The target is an AH domain-containing protein from Strongyloidea, and the binder is a minibinder, a small helical protein of 86 residues.

Target sequence: MLRIANHAAALDNCLRYFQSAVETLYEKTIVDTLETINATEAARIEFDVCRHELEALHSQATASPTAIHVAGEKATVQRDKYERLKDDVRVKLRLLEENRIKVMTKQLERLQTALAAYFSGNAELLAVAIEELRSLNVPNSSLLL

Starting binder, the first baseline: SKSIKKLVELMEKLKKLIQELIDAVKGGDDDDEKKIEIAKKIIKVIPEIMKQYSKMNKKIQKKLDSDDIDSDDFEEIKIYAKLLVL

Predicted starting complex, target first:
């Protein structure tokens, strides 16, 4: 099998980059997302407090209409805050997932190219391996979304 | 959760297979059949990981839409977010 040093080094670099891309790394983007999730939980708790206060006033025969109105407005403000933060979490998770799939798909393509170059003198064995993978019905990542 | 455990297991399997292939290539191993077998396993695992992401995403979207989301659910969402950053 003919193999040049540049192909082996290129494959090693591709594998190491792929390894880095699949390892858990703590980044500023993940910190922002975790802070948003924490804020959403805190906002749910604040809304639950306001809702229970309103329910308690409704159960009192002597509760003033003004007190009920004020508690109702407060509960509405907190519900709207909670709903906005939930939407932020939904968007941020979707962006993380989309980026993760994009990166993995691109790195898989690079890995296949580097493997083909590395095994160029063993094309028959590589062709058999590729055909076996096709027979496994490996789905396109865009179709899985 | 069970879904999180499965995703973690698949990610660890992928990391191990990538390291095994790196070691085989860098160590000058002449066994091309071994290297190709490791490569086939890597290519097979990646679609399973993507399938688990889709399952977890559906579960989390359903939880965010529910009226009974609790602190255990928020903790699971944070763990999933961490697993997406790889």
């Amino acid at each position: 099998m003919l193999r040049i040093a540049n192909h082996a080094a290129a494959l090693d670099n591709c594998l190491r980059y792929f390894q880095s891309a699949v390892e858990t790394l703590y980044e500023k983007t993940i910190v922002d997302t975790l802070e948003t999730i924490n804020a959403t939980e805190a906002a749910r708790i604040e809304f639950d407090v306001c809702r229970h206060e309103l329910e308690a006033l409704h159960s009192q025969a002597t509760a003033s209409p003004t007190a009920i109105h004020v508690a109702g407005e407060k509960a509405t403000v907190q519900r709207d805050k909670y709903e906005r933060l939930k939407d932020d979490v939904r968007v941020k998770l979707r962006l993380l997932e989309e980026n993760r799939i994009k990166v993995m798909t691109k790195q898989l393509e690079r890995l296949q190219t580097a493997l083909a170059a590395y095994f160029s003198g063993n094309a028959e064995l590589l062709a058999v391996a590729i055909e076996e993978l096709r027979s496994l019905n490996v789905p396109n990542s865009s179709l899985l979304l | 959760s069970k879904s999180i455990k499965k995703l973690v297991e698949l990610m660890e399997k992928l990391k191990k297979l990538i390291q095994e292939l790196i070691d085989a290539v860098k160590g000058g191993d002449d066994d091309d059949e071994k290297k190709i077998e490791i490569a086939k396993k890597i290519i097979k695992v990646i679609p399973e990981i993507m399938k688990q992401y889709s399952k977890m995403n559906k579960k989390i979207q359903k939880k965010l839409d529910s009226d009974d989301i609790d602190s255990d659910d928020f903790e699971e969402i944070k763990i999933y977010a961490k697993l997406l950053v790889l």

All structures here are computed models, and every change in binding is a prediction read from a model's confidence in the interface; nothing has been measured at the bench.

The first design is V25W+F74M+Y80N. On the binder's helix 1, V25 sits against target L11 and Y118. On helix 3, F74 covers target T40 and E41, while Y80 only grazes target E97. The design shows a large predicted loss, so the baseline stays. W25 keeps both of its partners and adds target F119, and M74 adds target I37, but N80 has no lasting contact. The added contacts don't explain the drop; tryptophan's bulk may strain the fit at 25, though three replacements are mixed here.

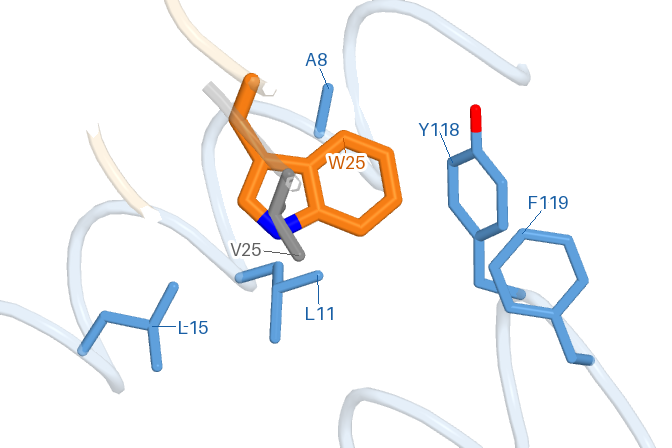
Close-up of V25W, with the old side chain in gray, the new one in orange and target A8, L11, L15, Y118 and F119 in blue. Here and below, any dashes link polar atoms that lie close in one sampled model; the discussion ignores those that don't recur across predictions.

Next comes I22V+V25W+F74N. I22, on helix 1, rests on target L15 and R16; V25 and F74 have the contacts just described. Again the predicted loss is large, and the baseline is kept. The model finds no placement it trusts, so there are no new contacts to interpret. Polar asparagine is a doubtful stand-in for an aromatic ring at 74, but the blame can't be divided among the three.

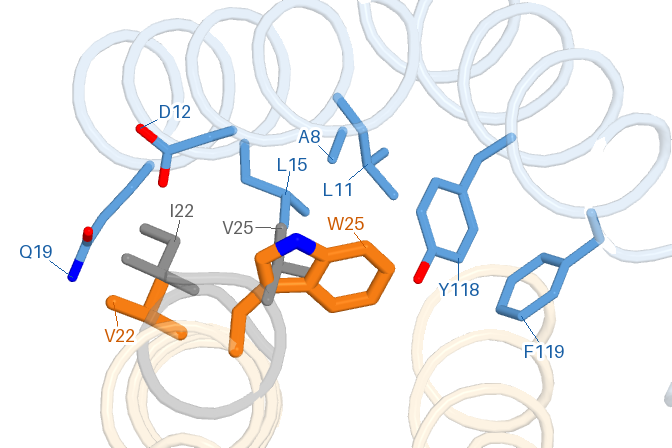
Close-up of V25W and I22V, with target A8, L11, D12, L15, Q19, Y118 and F119.

L14F+K40E+Q61G follows. L14 on helix 1 meets target V22. On helix 2, K40 lies against target A129 and forms a salt bridge with target E132, and Q61 packs against target R90 and hydrogen-bonds to it. This design ranks level with the baseline, which stays. F14 reaches target F18 as well as V22, E40 loses its partners, and G61 just brushes R90. The larger ring at 14 may offset some of what is lost elsewhere.

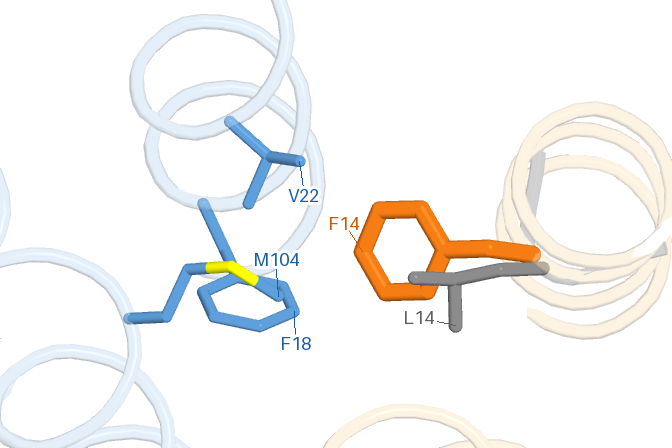
Close-up of L14F, with target F18, V22 and M104.

I43M+K82F+L84M changes one residue on helix 2 and two on helix 3. I43 contacts target L108 and L133, K82 lies along target L34, and L84 covers target L96 and E97. The design ranks lower, and the baseline holds. M43 spreads over target L108, L111, Q112, L115 and L133, and M84 keeps its contacts while its backbone gains a hydrogen bond to target R100. F82, however, leaves L34 and only skims target I30. That lost contact may contribute, but it isn't tested alone.

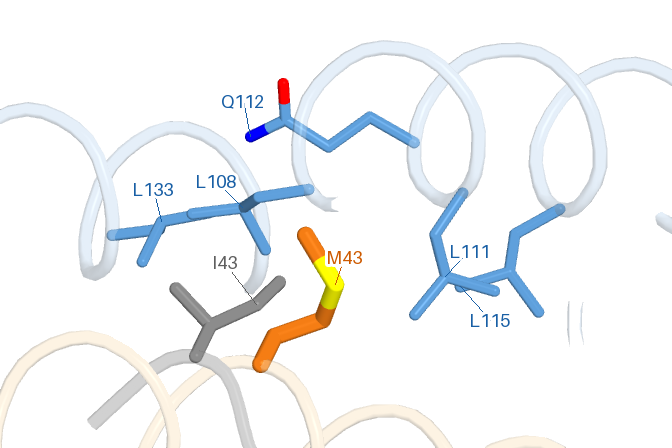
Close-up of I43M, with target L108, L111, Q112, L115 and L133.

In I43W+A81L+L83W, I43 again starts on target L108 and L133. A81, on helix 3, lightly touches a greasy patch that includes target I30, T33 and L34, and L83 grazes target R100. The result is a predicted loss, with no change of baseline. W43 gains target Q112 and L115 but gives up L133; L81 packs more firmly on I30, T33 and L34; W83 finds no stable partner. Nearby, K82 loses L34. The extra bulk may be pushing neighbors out of place.

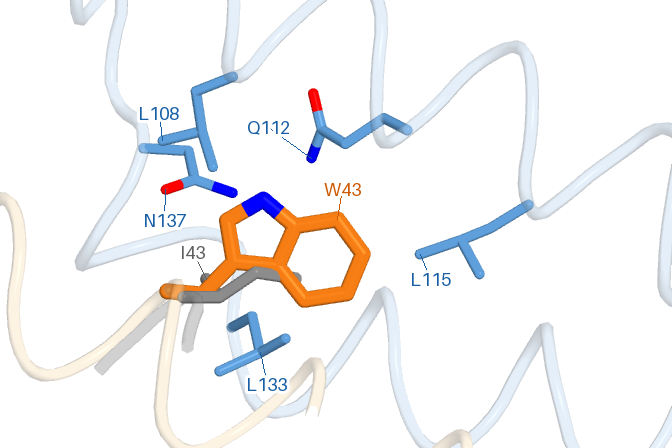
Close-up of I43W, with target L108, Q112, L115, L133 and N137.

Q19R+V25A+L84I is next. Q19 on helix 1 hydrogen-bonds to the target's own Q19, V25 touches target L11 and Y118, and L84 covers target L96 and E97. This one ranks lower too, and the baseline remains. R19 loses its partner and A25 only skims target L11 and L15, whereas I84 keeps its contacts and adds target R100. Alanine is probably too small to fill the space valine occupied, though the loss at 19 could matter as much.

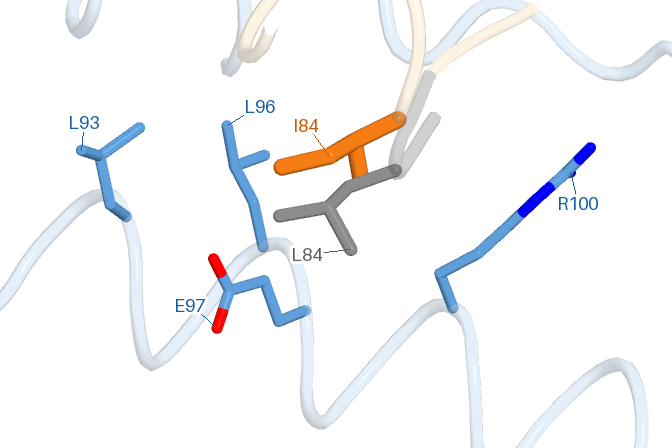
Close-up of L84I, with target L93, L96, E97 and R100.

I22R+K26Q+Q61N works mainly on helix 1. I22 rests on target L15 and R16, K26 sits near R16 with the same positive charge, and Q61 on helix 2 bonds to target R90. The design brings a predicted gain and becomes the baseline, carrying all three replacements forward. R22 forms a salt bridge with target D12 and a hydrogen bond to target Q19, while still lying on L15 and R16. Q26 also hydrogen-bonds to D12, but N61 only grazes R90. The likely reason is charge: D12 gains a positive partner, and one positive charge near R16 is gone.

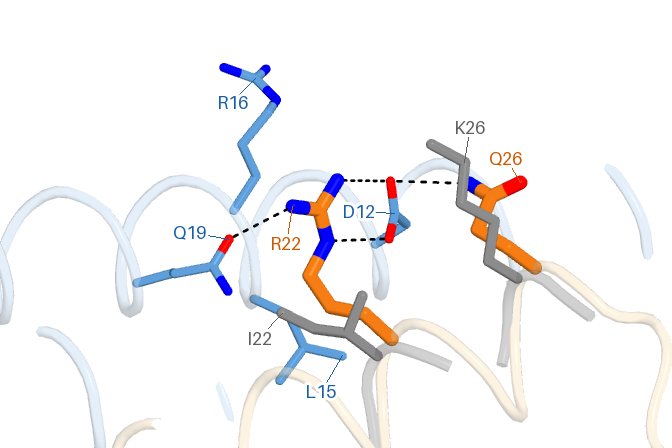
Close-up of I22R and K26Q, with target D12, L15, R16 and Q19.

On this new baseline, V25H+F74H+L86W is modeled. V25 now contacts target A8, L11 and Y118, F74 still covers T40 and E41, and the backbone of L86, near the chain's end, hydrogen-bonds to target R100. The predicted loss is large, and the baseline is unchanged. The H25 side chain bonds to the backbone of A8 but leaves Y118; H74 keeps both partners; W86 settles on target V22 and E23 without the R100 bond. Polar histidine may suit the greasy surroundings of 25 poorly, but the three effects can't be separated.

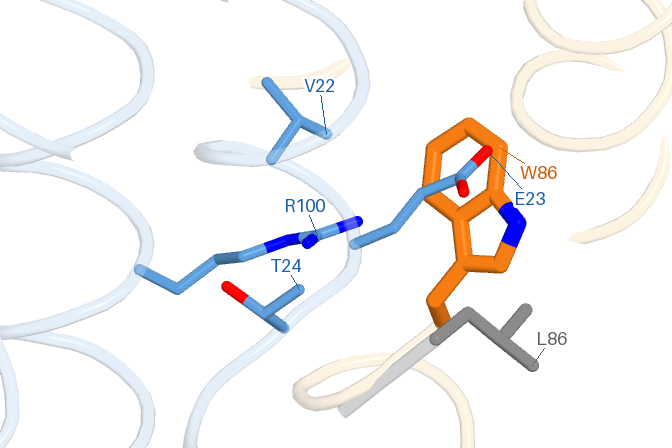
Close-up of L86W, with target V22, E23, T24 and R100.

With I43W+F74H+K82L, I43 starts on target L108 and L136, F74 on T40 and E41, and K82 on L34. The design ranks lower than the baseline, which stays. W43 exchanges L136 for target Q112, L115 and L133, H74 keeps only E41, and L82 moves from L34 to I30. Tryptophan makes more contacts than isoleucine without a predicted benefit, perhaps because its size disturbs the packing around it.

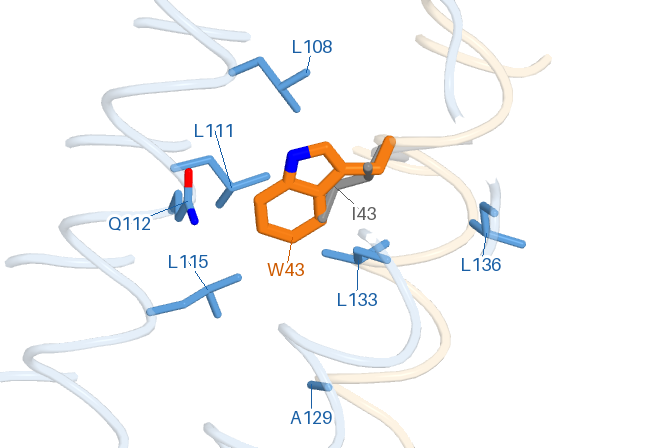
Close-up of I43W, with target L108, L111, Q112, L115, A129, L133 and L136.

D32S+I46L+Y53W lies entirely on helix 2. D32 touches target F119, I46 sits between target F18 and L108, and Y53 both packs against target R100 and hydrogen-bonds to it. A predicted loss follows, and the baseline is kept. S32 and L46 hold their listed contacts. W53 stays on R100 and adds target I101, but the hydrogen bond disappears. Losing that polar link is a plausible cause.

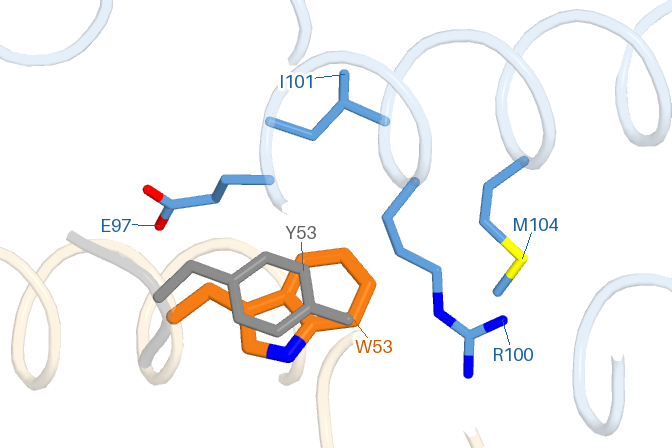
Close-up of Y53W, with target E97, R100, I101 and M104.

In I18A+I69L+L83R, I18 on helix 1 packs against target L15, F18 and Q19; I69, in a loop, grazes target R44 and Y82; L83 grazes R100. No clear change is predicted, so the baseline stands. A18 keeps only Q19, L69 remains a light contact, and the R83 side chain hydrogen-bonds to the backbone of target V22. That new bond may make up for the packing lost at 18.

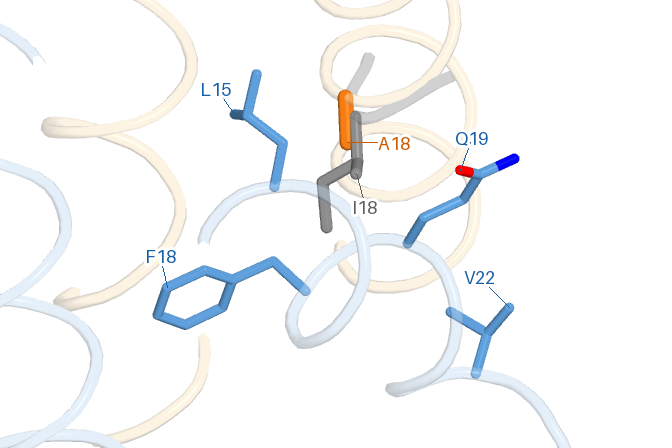
Close-up of I18A, with target L15, F18, Q19 and V22.

K15R+L64H+L84I touches all three helices. K15 lies on target V22 and E23; L64 packs against target K86 and R90, with a backbone hydrogen bond to K86; L84 covers L96 and E97, its backbone bonded to R100. The predicted loss is large, and the baseline stays. The whole binder shifts on the target: R15 has no steady partner, H64 meets target R94, and I84 lands on target Y26. With the pose itself moved, the contacts can't show which replacement is responsible.

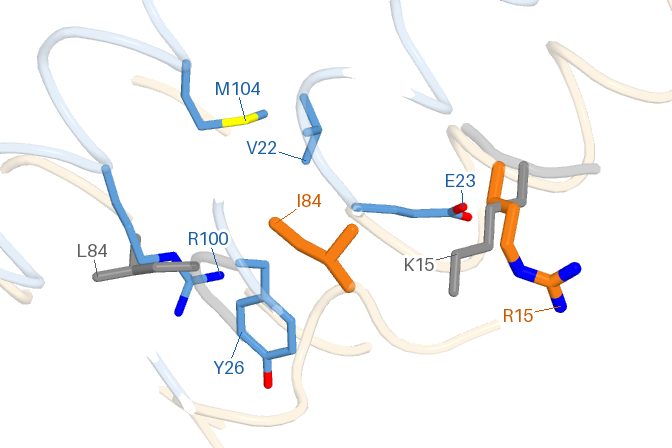
Close-up of L84I and K15R, with the old binder laid onto the new pose and target V22, E23, Y26, R100 and M104.

I18L+K78R+A81V starts with I18 on target L15, F18 and Q19. K78, on helix 3, packs against target L34 and I37 and hydrogen-bonds to target N38, while A81 makes only light contacts. The design ranks about even with the baseline, which is retained. L18 gives up L15, V81 packs on I30, T33 and L34, and R78 keeps every partner while adding a salt bridge with target E41. The opposite charges should suit each other, yet no net benefit is predicted for this combination.

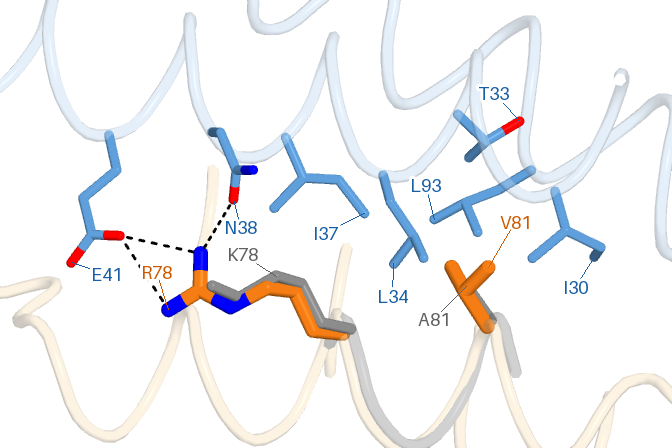
Close-up of A81V and K78R, with target I30, T33, L34, I37, N38, E41 and L93.

R22H+Q26N+A39G returns to the pair facing target D12: R22 with its salt bridge, Q26 with its hydrogen bond. A39 on helix 2 touches target L115. The prediction is essentially unchanged, and the baseline stays. H22 and N26 both still hydrogen-bond to D12, though the salt bridge is gone, and G39 just grazes L115. Keeping polar partners for D12 may be why so little is lost.

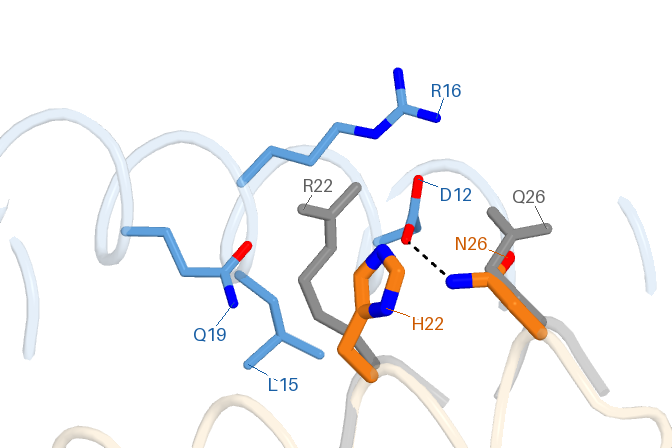
Close-up of R22H and Q26N, with target D12, L15, R16 and Q19.

M50F+I69D+V85W follows. M50 on helix 2 packs against target I101 and M104, I69 grazes R44 and Y82, and V85, near the chain's end, touches target L25 and I30. A large predicted loss results, leaving the baseline in place. Yet F50 adds target P139, D69 hydrogen-bonds to Y82 and, through its backbone, to R44, and W85 adds target T24 and E27 plus a side-chain bond to the backbone of L25. These gains don't explain the loss. D67 does lose its backbone bond to R44, which may be part of it.

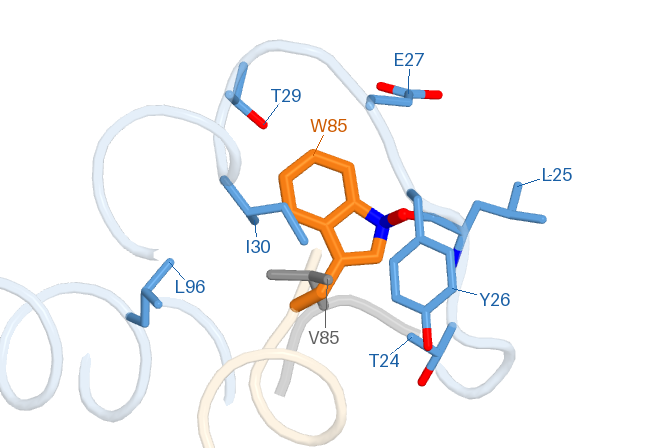
Close-up of V85W, with target T24, L25, Y26, E27, T29, I30 and L96.

For I42T+F74L+L84Q, I42 on helix 2 grazes target F18 and L111, F74 covers T40 and E41, and L84 covers L96 and E97 with its backbone bonded to R100. The design ranks far lower, and the baseline holds. T42 has no steady contact, L74 keeps only E41, and Q84 keeps L96 and a hydrogen bond to R100 but leaves E97. Thinner packing at all three positions is a reasonable explanation, with no way to single one out.

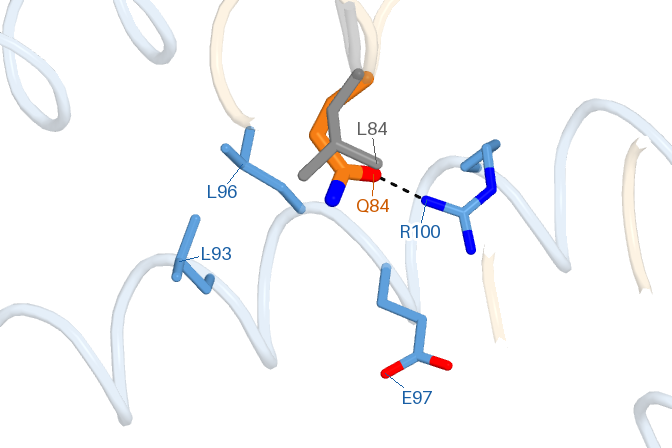
Close-up of L84Q, with target L93, L96, E97 and R100.

E9Q+M11Q+K78R pairs two helix 1 replacements with one on helix 3. E9 has no steady target contact, M11 grazes target V22 and R100, and K78 packs against L34 and I37 with its bond to N38. This design ranks higher, a predicted gain, and becomes the baseline with all three replacements. Q9 still touches nothing and Q11 only grazes R100, while R78 adds the salt bridge with E41. That charge pairing may help, but K78R brought no clear change alongside I18L+A81V, so the contacts leave the source of the gain open.

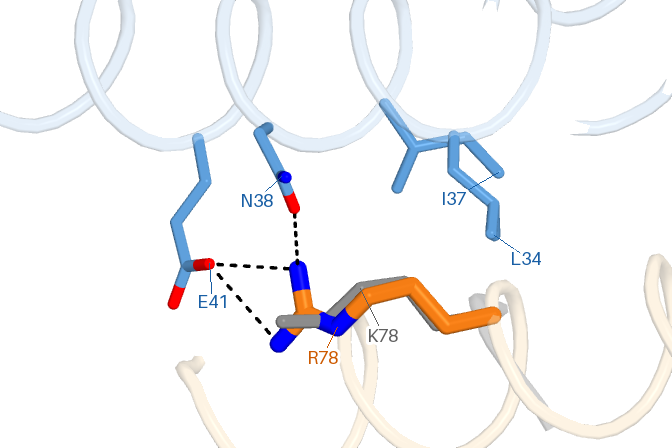
Close-up of K78R, with target L34, I37, N38 and E41.

This last baseline is the best design overall, with E9Q+M11Q+I22R+K26Q+Q61N+K78R relative to the start.

Final binder sequence: SKSIKKLVQLQEKLKKLIQELRDAVQGGDDDDEKKIEIAKKIIKVIPEIMKQYSKMNKKINKKLDSDDIDSDDFEEIRIYAKLLVL

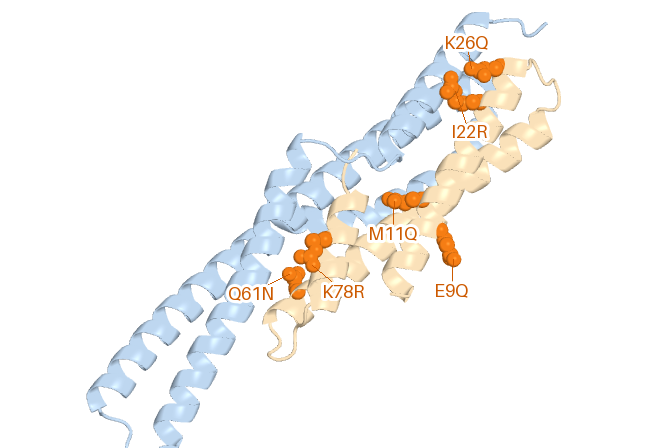
The whole final complex, with the target in pale blue, the binder in pale orange and the side chains that differ from the start as orange spheres.

The predictions favor a binder that matches a largely greasy surface and answers its charges at a few points. At 22 and 26, polar side chains that can reach target D12 look best: arginine with glutamine accompanies a gain, and histidine with asparagine holds level. At 78, a long positive side chain suits the spot between L34, I37, N38 and E41; arginine adds a salt bridge there, though its own benefit is unproven.

Other positions favor what they already have. Valine at 25 fits beside L11 and Y118, and designs with tryptophan, alanine or histidine there all rank lower. Phenylalanine at 74, over T40 and E41, is likewise missing from every design that replaces it with methionine, asparagine, histidine or leucine, all of them predicted losses. Isoleucine at 43 and leucine at 84 follow the same pattern, even where the replacements gain contacts. Tyrosine at 53 is worth keeping for its hydrogen bond to R100. Because all these replacements came in groups, each is a cautious preference rather than an isolated effect.

Some positions look more forgiving: 14 accepts phenylalanine, 18 accepts alanine or leucine, and 39 accepts glycine, at least in the combinations modeled. What to avoid is added bulk for its own sake. Tryptophan at 25, 43, 53, 83, 85 or 86 appears only in designs that rank lower, often despite new contacts, so a longer contact list is no guarantee of a better predicted interface.